# Side-chain edits at a nanobody's interface with a molluscan LAMTOR5

The starting design is a 119-residue nanobody modelled against late endosomal/lysosomal adaptor and MAPK and MTOR activator 5 (LAMTOR5) from Mollusca. All structures here are computed, so every effect on binding is a prediction, not a measurement.

Target sequence: MEKSLEKHLEETFKIPGVSGIICTDEQGLCLASKGVSNSNCSGSIASVAQQAEHLRKTSNSPSIYIESENGNLLIGRRENITMAIFKSD

Starting design: QVQLQESGGGLVQAGGSLRLSCAASGYIEDFIYIGWYRQAPGKEREFVAAIILQRFINYADSVKGRFTISRDNAKNTVYLQMNSLKPEDTAVYYCAAARFSGRRLDLYWGQGTQVTVSS

Co-folded model of the target and the binder:
Amino acid sequence: MEKSLEKHLEETFKIPGVSGIICTDEQGLCLASKGVSNSNCSGSIASVAQQAEHLRKTSNSPSIYIESENGNLLIGRRENITMAIFKSD
Amino acid sequence: QVQLQESGGGLVQAGGSLRLSCAASGYIEDFIYIGWYRQAPGKEREFVAAIILQRFINYADSVKGRFTISRDNAKNTVYLQMNSLKPEDTAVYYCAAARFSGRRLDLYWGQGTQVTVSS
Repeated sequence: MEKSLEKHLEETFKIPGVSGIICTDEQGLCLASKGVSNSNCSGSIASVAQQAEHLRKTSNSPSIYIESENGNLLIGRRENITMAIFKSD
Repeated sequence: QVQLQESGGGLVQAGGSLRLSCAASGYIEDFIYIGWYRQAPGKEREFVAAIILQRFINYADSVKGRFTISRDNAKNTVYLQMNSLKPEDTAVYYCAAARFSGRRLDLYWGQGTQVTVSS
């Protein structure tokens, strides 16, 4: 993903409590990331989104919300792009 | 191309309420992000509230407990219910949204609606 995507996410959204964002392609290749230590989880994020589609077949891909003691993770998929948003609150 | 149109602004006394509407020309379910920003005279535009990935709702600290964002998918409209308004809430309020078109993230802004809170 182009450098412009990361810049748009940072400059435009500025959402309080967001600690990181990852975008991946269909195969889990990291296209863009911000605030995440590395792209090691991009493959796992894409796989979770793909498996969620197999579990629930809807007109749009399902949204996935994961809660943990280290923060919350929101995963969604649109147009063969998987997006994960890491929230610290 | 998506168009966003805000409405519902106006003049209100402190302590009063207003509900803003943002009508979208496309399906709001397709947006990964839709929300509200505001800009007071001489200040930078600031975040107010958003719905993220169709599920997570986030508010600026300054409006928590007073403002509520909601949506009506059948009407392709997002609302901002503003209660207990203060003079500090005076600003132009903008609707903003994002969605993917292929690998491109498309960003949309409305033209804004003025909210004026008198003491």

Numbering runs sequentially along each chain and follows no antibody scheme. The binder's CDR2 lies on the target's strands, where its I52, L53 and F56 together cover target L74, I85 and K87. In CDR3, F100 meets target I81 and M83, while L105 and L107 rest along the target helix carrying L5, H8 and T12. Each step is compared with the reference, the best design so far.

## 1. L107Q

Binder L107, in CDR3, lies against target H8, T12 and F13. The L107Q variant is predicted to be a better binder than the starting design and becomes the reference. Glutamine hydrogen-bonds to target K3 and E11, and binder R104 gains a salt bridge to target E2. A polar side chain may suit this charged stretch better.

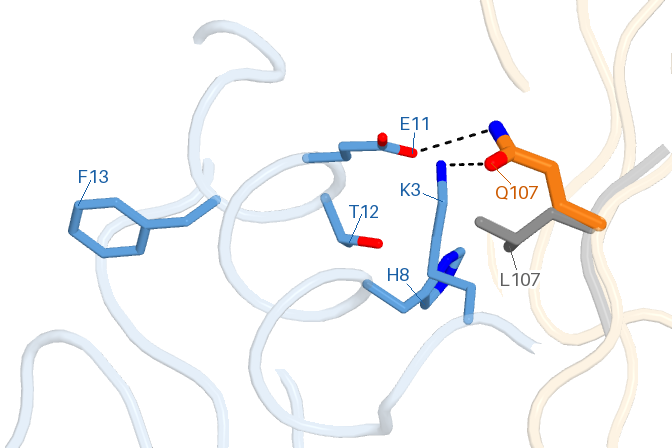
L107Q beside target K3, H8, E11, T12 and F13, with the old side chain gray, the new one orange and target residues blue. These views use one predicted model apiece and draw its polar contacts as dashes; the discussion ignores those that don't recur across predictions.

## 2. F100K

In the reference, F100 of CDR3 touches target L5, E79 and I81. F100K is probably a far weaker binder and is discarded. The variant has no reliable placement, plausibly because a charged tip fits poorly between the target's leucine and isoleucine.

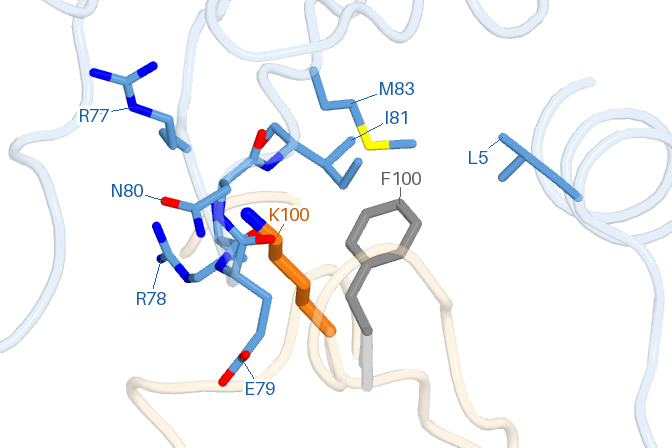
F100K laid onto the earlier design's pose, near target L5, E79, I81 and M83.

## 3. Y33Q

Y33, in CDR1, rests on target H8. For Y33Q, we expect binding on par with the reference's, so tyrosine stays. Glutamine adds hydrogen bonds to target H8 and T12, but binder I52 loses target I15, and these changes may offset each other.

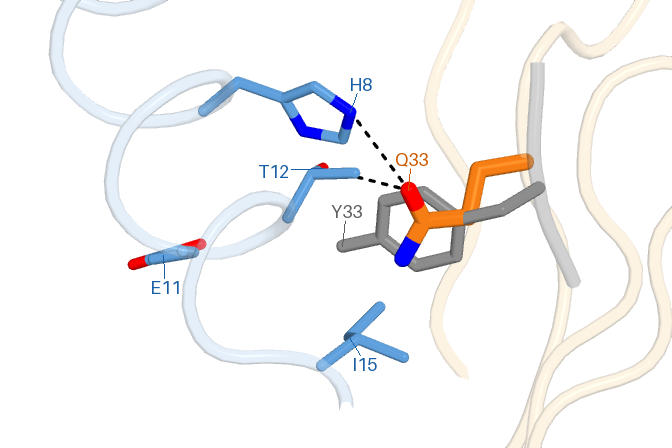
Y33Q with target H8, E11, T12 and I15.

## 4. R103Y

R103 of CDR3 forms a salt bridge with target D25 and touches target L31. R103Y ties with the reference on predicted affinity and is not kept. Tyrosine lies against target L31, N80 and I81, so broader packing may compensate for the lost charge pair.

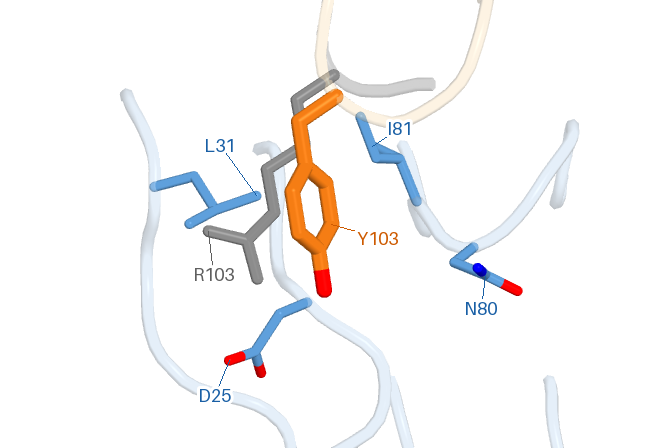
R103Y with target D25, L31, N80 and I81.

## 5. L105N

L105, in CDR3, sits against L5 and H8 of the target helix. L105N is modelled as a much worse binder than the reference and is dropped. No dependable pose emerges. Asparagine is close to leucine in size, which suggests that the position needs a nonpolar surface.

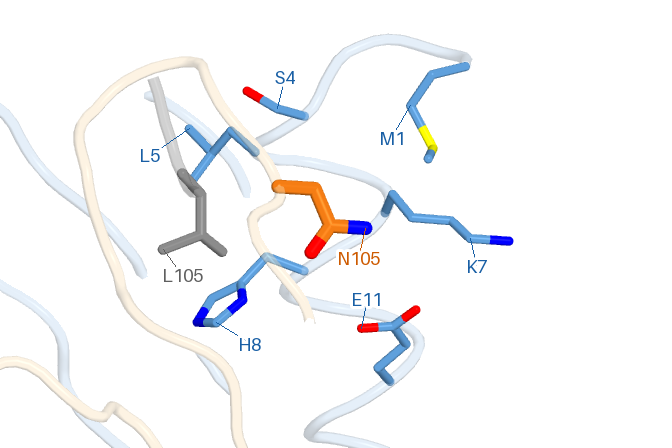
L105N with target S4, L5, K7 and H8.

## 6. E29Q

E29 of CDR1 hydrogen-bonds through its backbone to target R78. E29Q probably binds as well as the reference, which stands. The bond survives, as one would expect of an interaction that does not use the side chain.

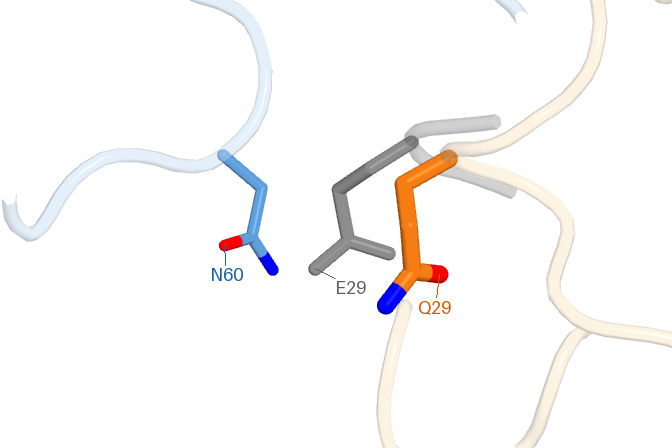
E29Q near target N60.

## 7. L53I

L53, in CDR2, contacts target L74 and I85, and its backbone bonds to target S63. For L53I, we expect far weaker binding than the reference's, and leucine is retained. The variant cannot be placed with confidence. Since the two residues are isomers, shape is the likely cause: isoleucine branches next to the backbone and may crowd the target's strands.

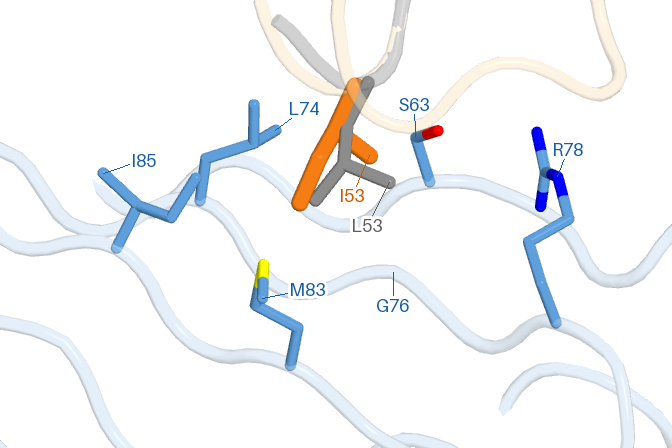
L53I with target S63, L74, G76 and I85.

## 8. F56I

F56 of CDR2 spans target Y65, N72, L74, I85 and K87. Against the reference, F56I loses on computed affinity and is set aside. Isoleucine no longer reaches target N72 or I85, and binder I52 also loses target I85. Its compact, early-branching shape may fit this strand surface poorly.

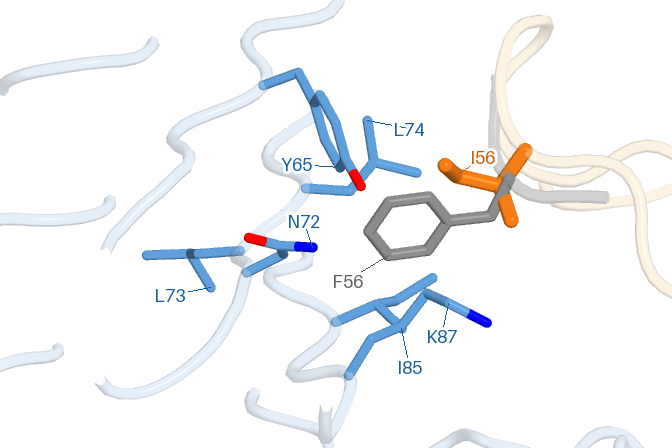
F56I with target Y65, N72, L74, I85 and K87.

## 9. F100L

Binder F100 still lies against target L5, E79 and I81. F100L is predicted to bind worse than the reference, so phenylalanine remains. Leucine touches target R78 and I81 but misses L5 and E79. Hydrophobicity alone seems insufficient, and the ring may be needed to reach both helix and strand.

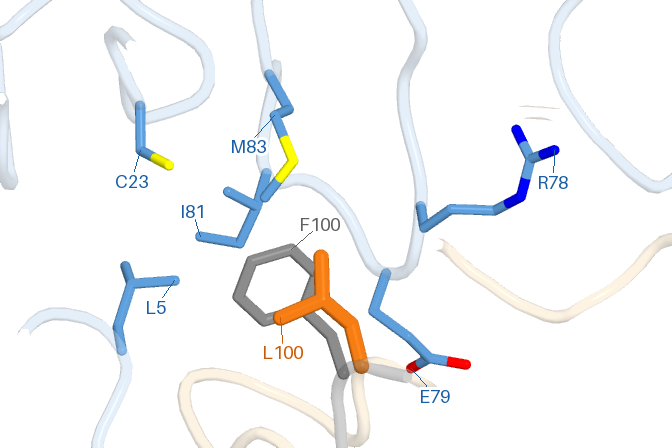
F100L with target L5, R78, E79 and I81.

## 10. A98N

A98, in CDR3, only grazes target H8. A98N is probably as good a binder as the reference and is not adopted. The backbone of binder L105 gains a hydrogen bond to target H8, but asparagine itself merely brushes target H8 and T12, perhaps being too short to engage them.

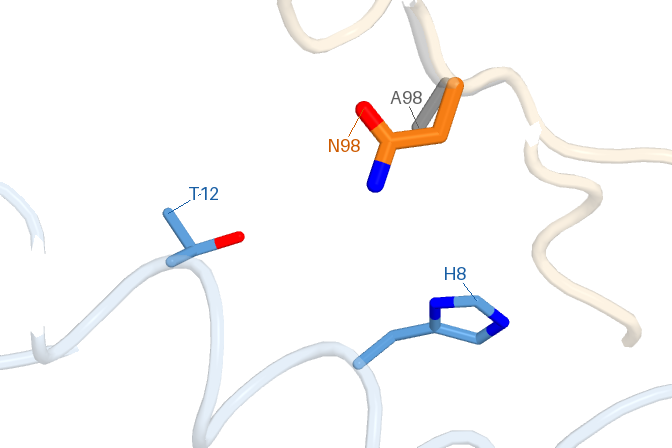
A98N with target H8 and T12.

## 11. I57L

I57 of CDR2 makes a backbone hydrogen bond to target K87. With I57L, expected binding matches that of the reference, which is unchanged. That bond and binder R104's salt bridge disappear, while binder L105 gains a backbone bond to target H8. The contacts do not clearly explain the tie.

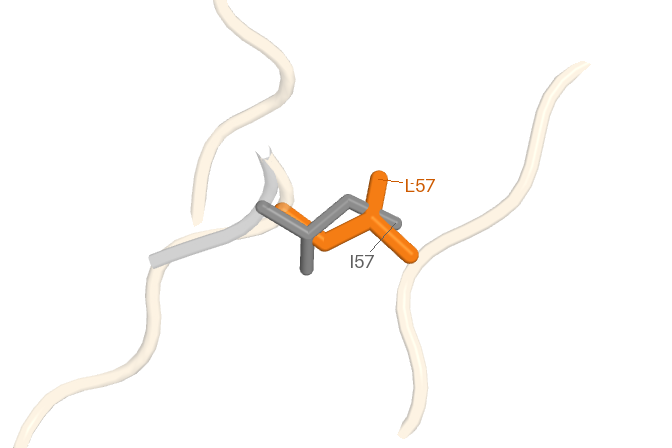
I57L, with no target residue close enough to be drawn.

## 12. I52L

I52, in CDR2, touches target I15 and I85. I52L wins on predicted affinity and joins L107Q in the reference. Leucine contacts only target I85 here, while binder R104 loses its salt bridge and binder Q107 its bond to target E11. These changes do not account for the gain, though leucine may sit with less strain.

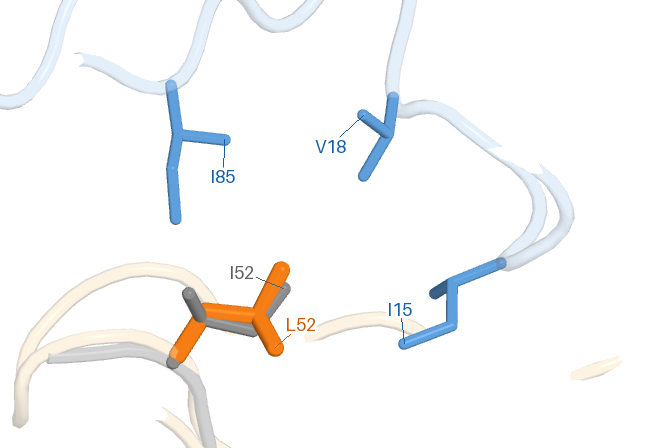
I52L with target I15, V18 and I85.

## 13. L53D

Binder L53 continues to rest on target L74 and I85. L53D is computed to be a far worse binder than the reference and is rejected. Its position on the target is uncertain. Burying a carboxylate against these nonpolar residues is probably costly, and together with L53I the result suggests that both shape and hydrophobicity matter.

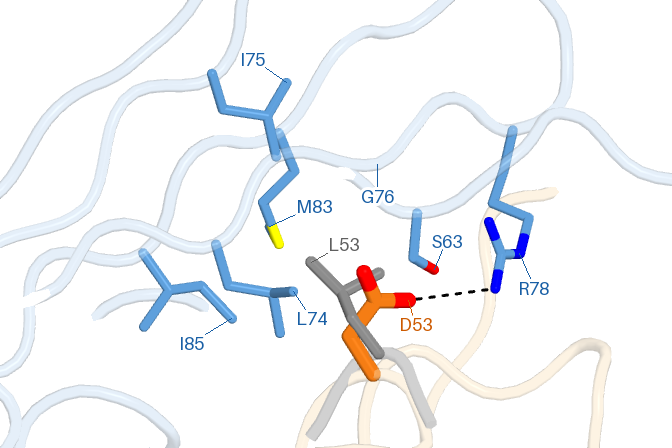
L53D with target S63, L74, G76 and I85.

## 14. A98Q

Binder A98 now has no consistent contact with the target. Versus the reference, A98Q is probably the stronger binder, and it is carried forward. Glutamine lies against target H8 and hydrogen-bonds to that residue's backbone and to target T12, while binder L105 gains target L9. An extra methylene may supply the reach that asparagine lacks, although A98N is tested without I52L.

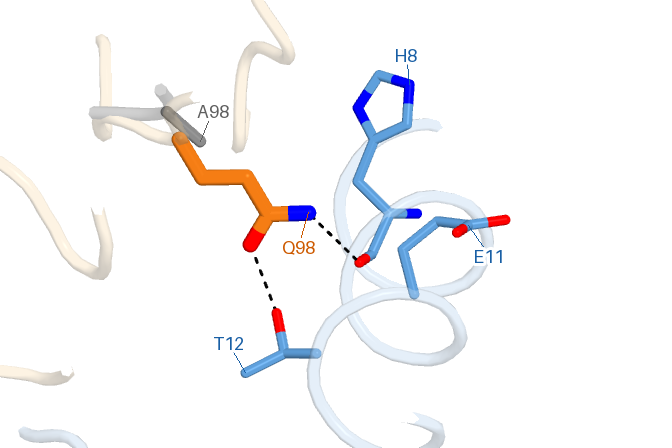
A98Q with target H8, E11 and T12.

## 15. F56L

Binder F56 covers target Y65, N72, L73, L74, I85 and K87. F56L ties on modelled affinity, so the reference keeps phenylalanine. Leucine retains target Y65, L74 and K87, just as isoleucine does in step 8, so those contacts cannot explain the different outcomes. The ring appears dispensable, and either the branch position or the changed reference may separate the two edits.

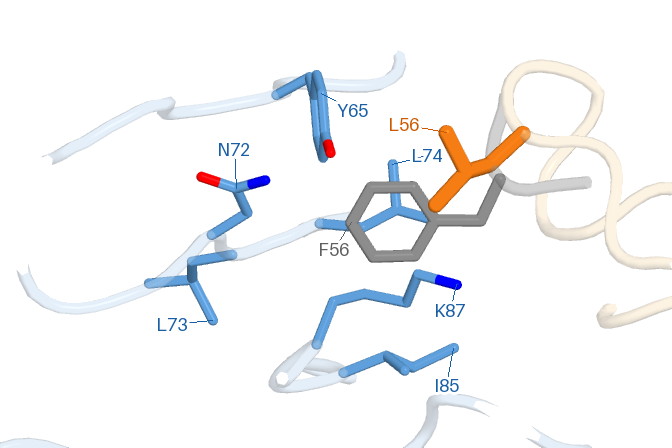
F56L with target Y65, N72, L74, I85 and K87.

## 16. Y33S

In the current reference, binder Y33 leans on target I15. Y33S is predicted to be the better binder and becomes the reference. Serine scarcely reaches target T12, while binder L52 exchanges target I15 for T12 and binder L53 loses its backbone bond to target S63. Serine may free room for its neighbours in a way that the larger glutamine does not, though those edits are made on different references.

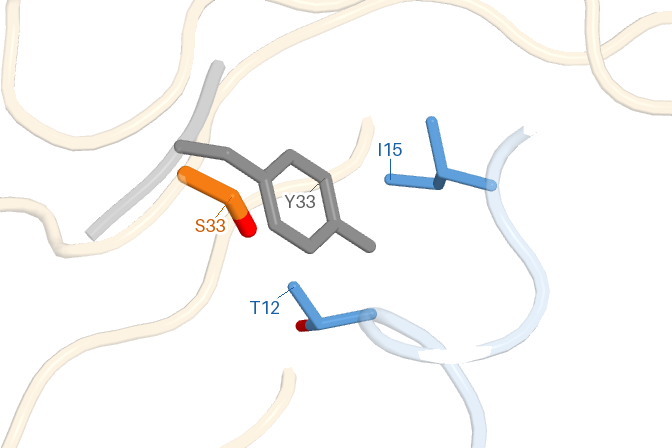
Y33S with target T12 and I15.

## The final design and what the target favors

The best design carries Y33S+I52L+A98Q+L107Q. It has a confidently modelled interface and is predicted to bind far more strongly than the starting design.

Final sequence: QVQLQESGGGLVQAGGSLRLSCAASGYIEDFISIGWYRQAPGKEREFVAAILLQRFINYADSVKGRFTISRDNAKNTVYLQMNSLKPEDTAVYYCAAQRFSGRRLDQYWGQGTQVTVSS

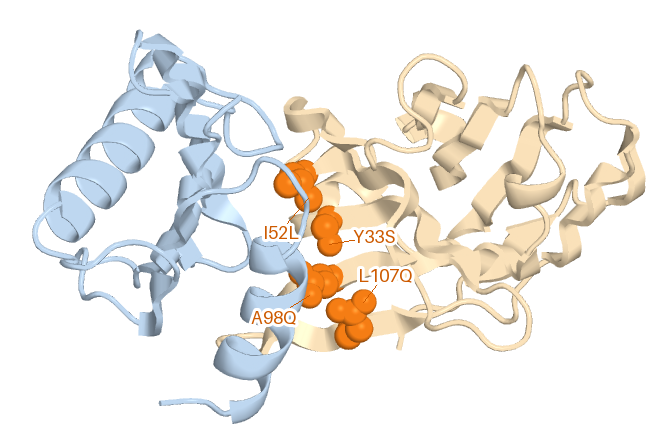
The final complex, with the target pale blue, the binder pale orange and the side chains that differ from the start as orange spheres.

The predictions favor a binder anchored by hydrophobic side chains of particular shapes. Binder L53 belongs on target L74 and I85, binder F100 between target L5 and I81, and binder L105 against the target helix. Nearby in CDR2, leucine is preferred at 52, and phenylalanine or leucine serves at 56.

Around target H8 and T12, the predictions favor polar binder residues: a glutamine at 98 long enough to hydrogen-bond, a small serine at 33, and glutamine at 107, although its initial hydrogen bonds are absent from the final model. Binder positions 29, 57 and 103 tolerate the one substitution tried at each.

The changes to avoid, on these predictions, are aspartate at 53, lysine or leucine at 100, asparagine at 105, and isoleucine at 52, 53 or 56, where even a conservative-looking swap can cost computed affinity.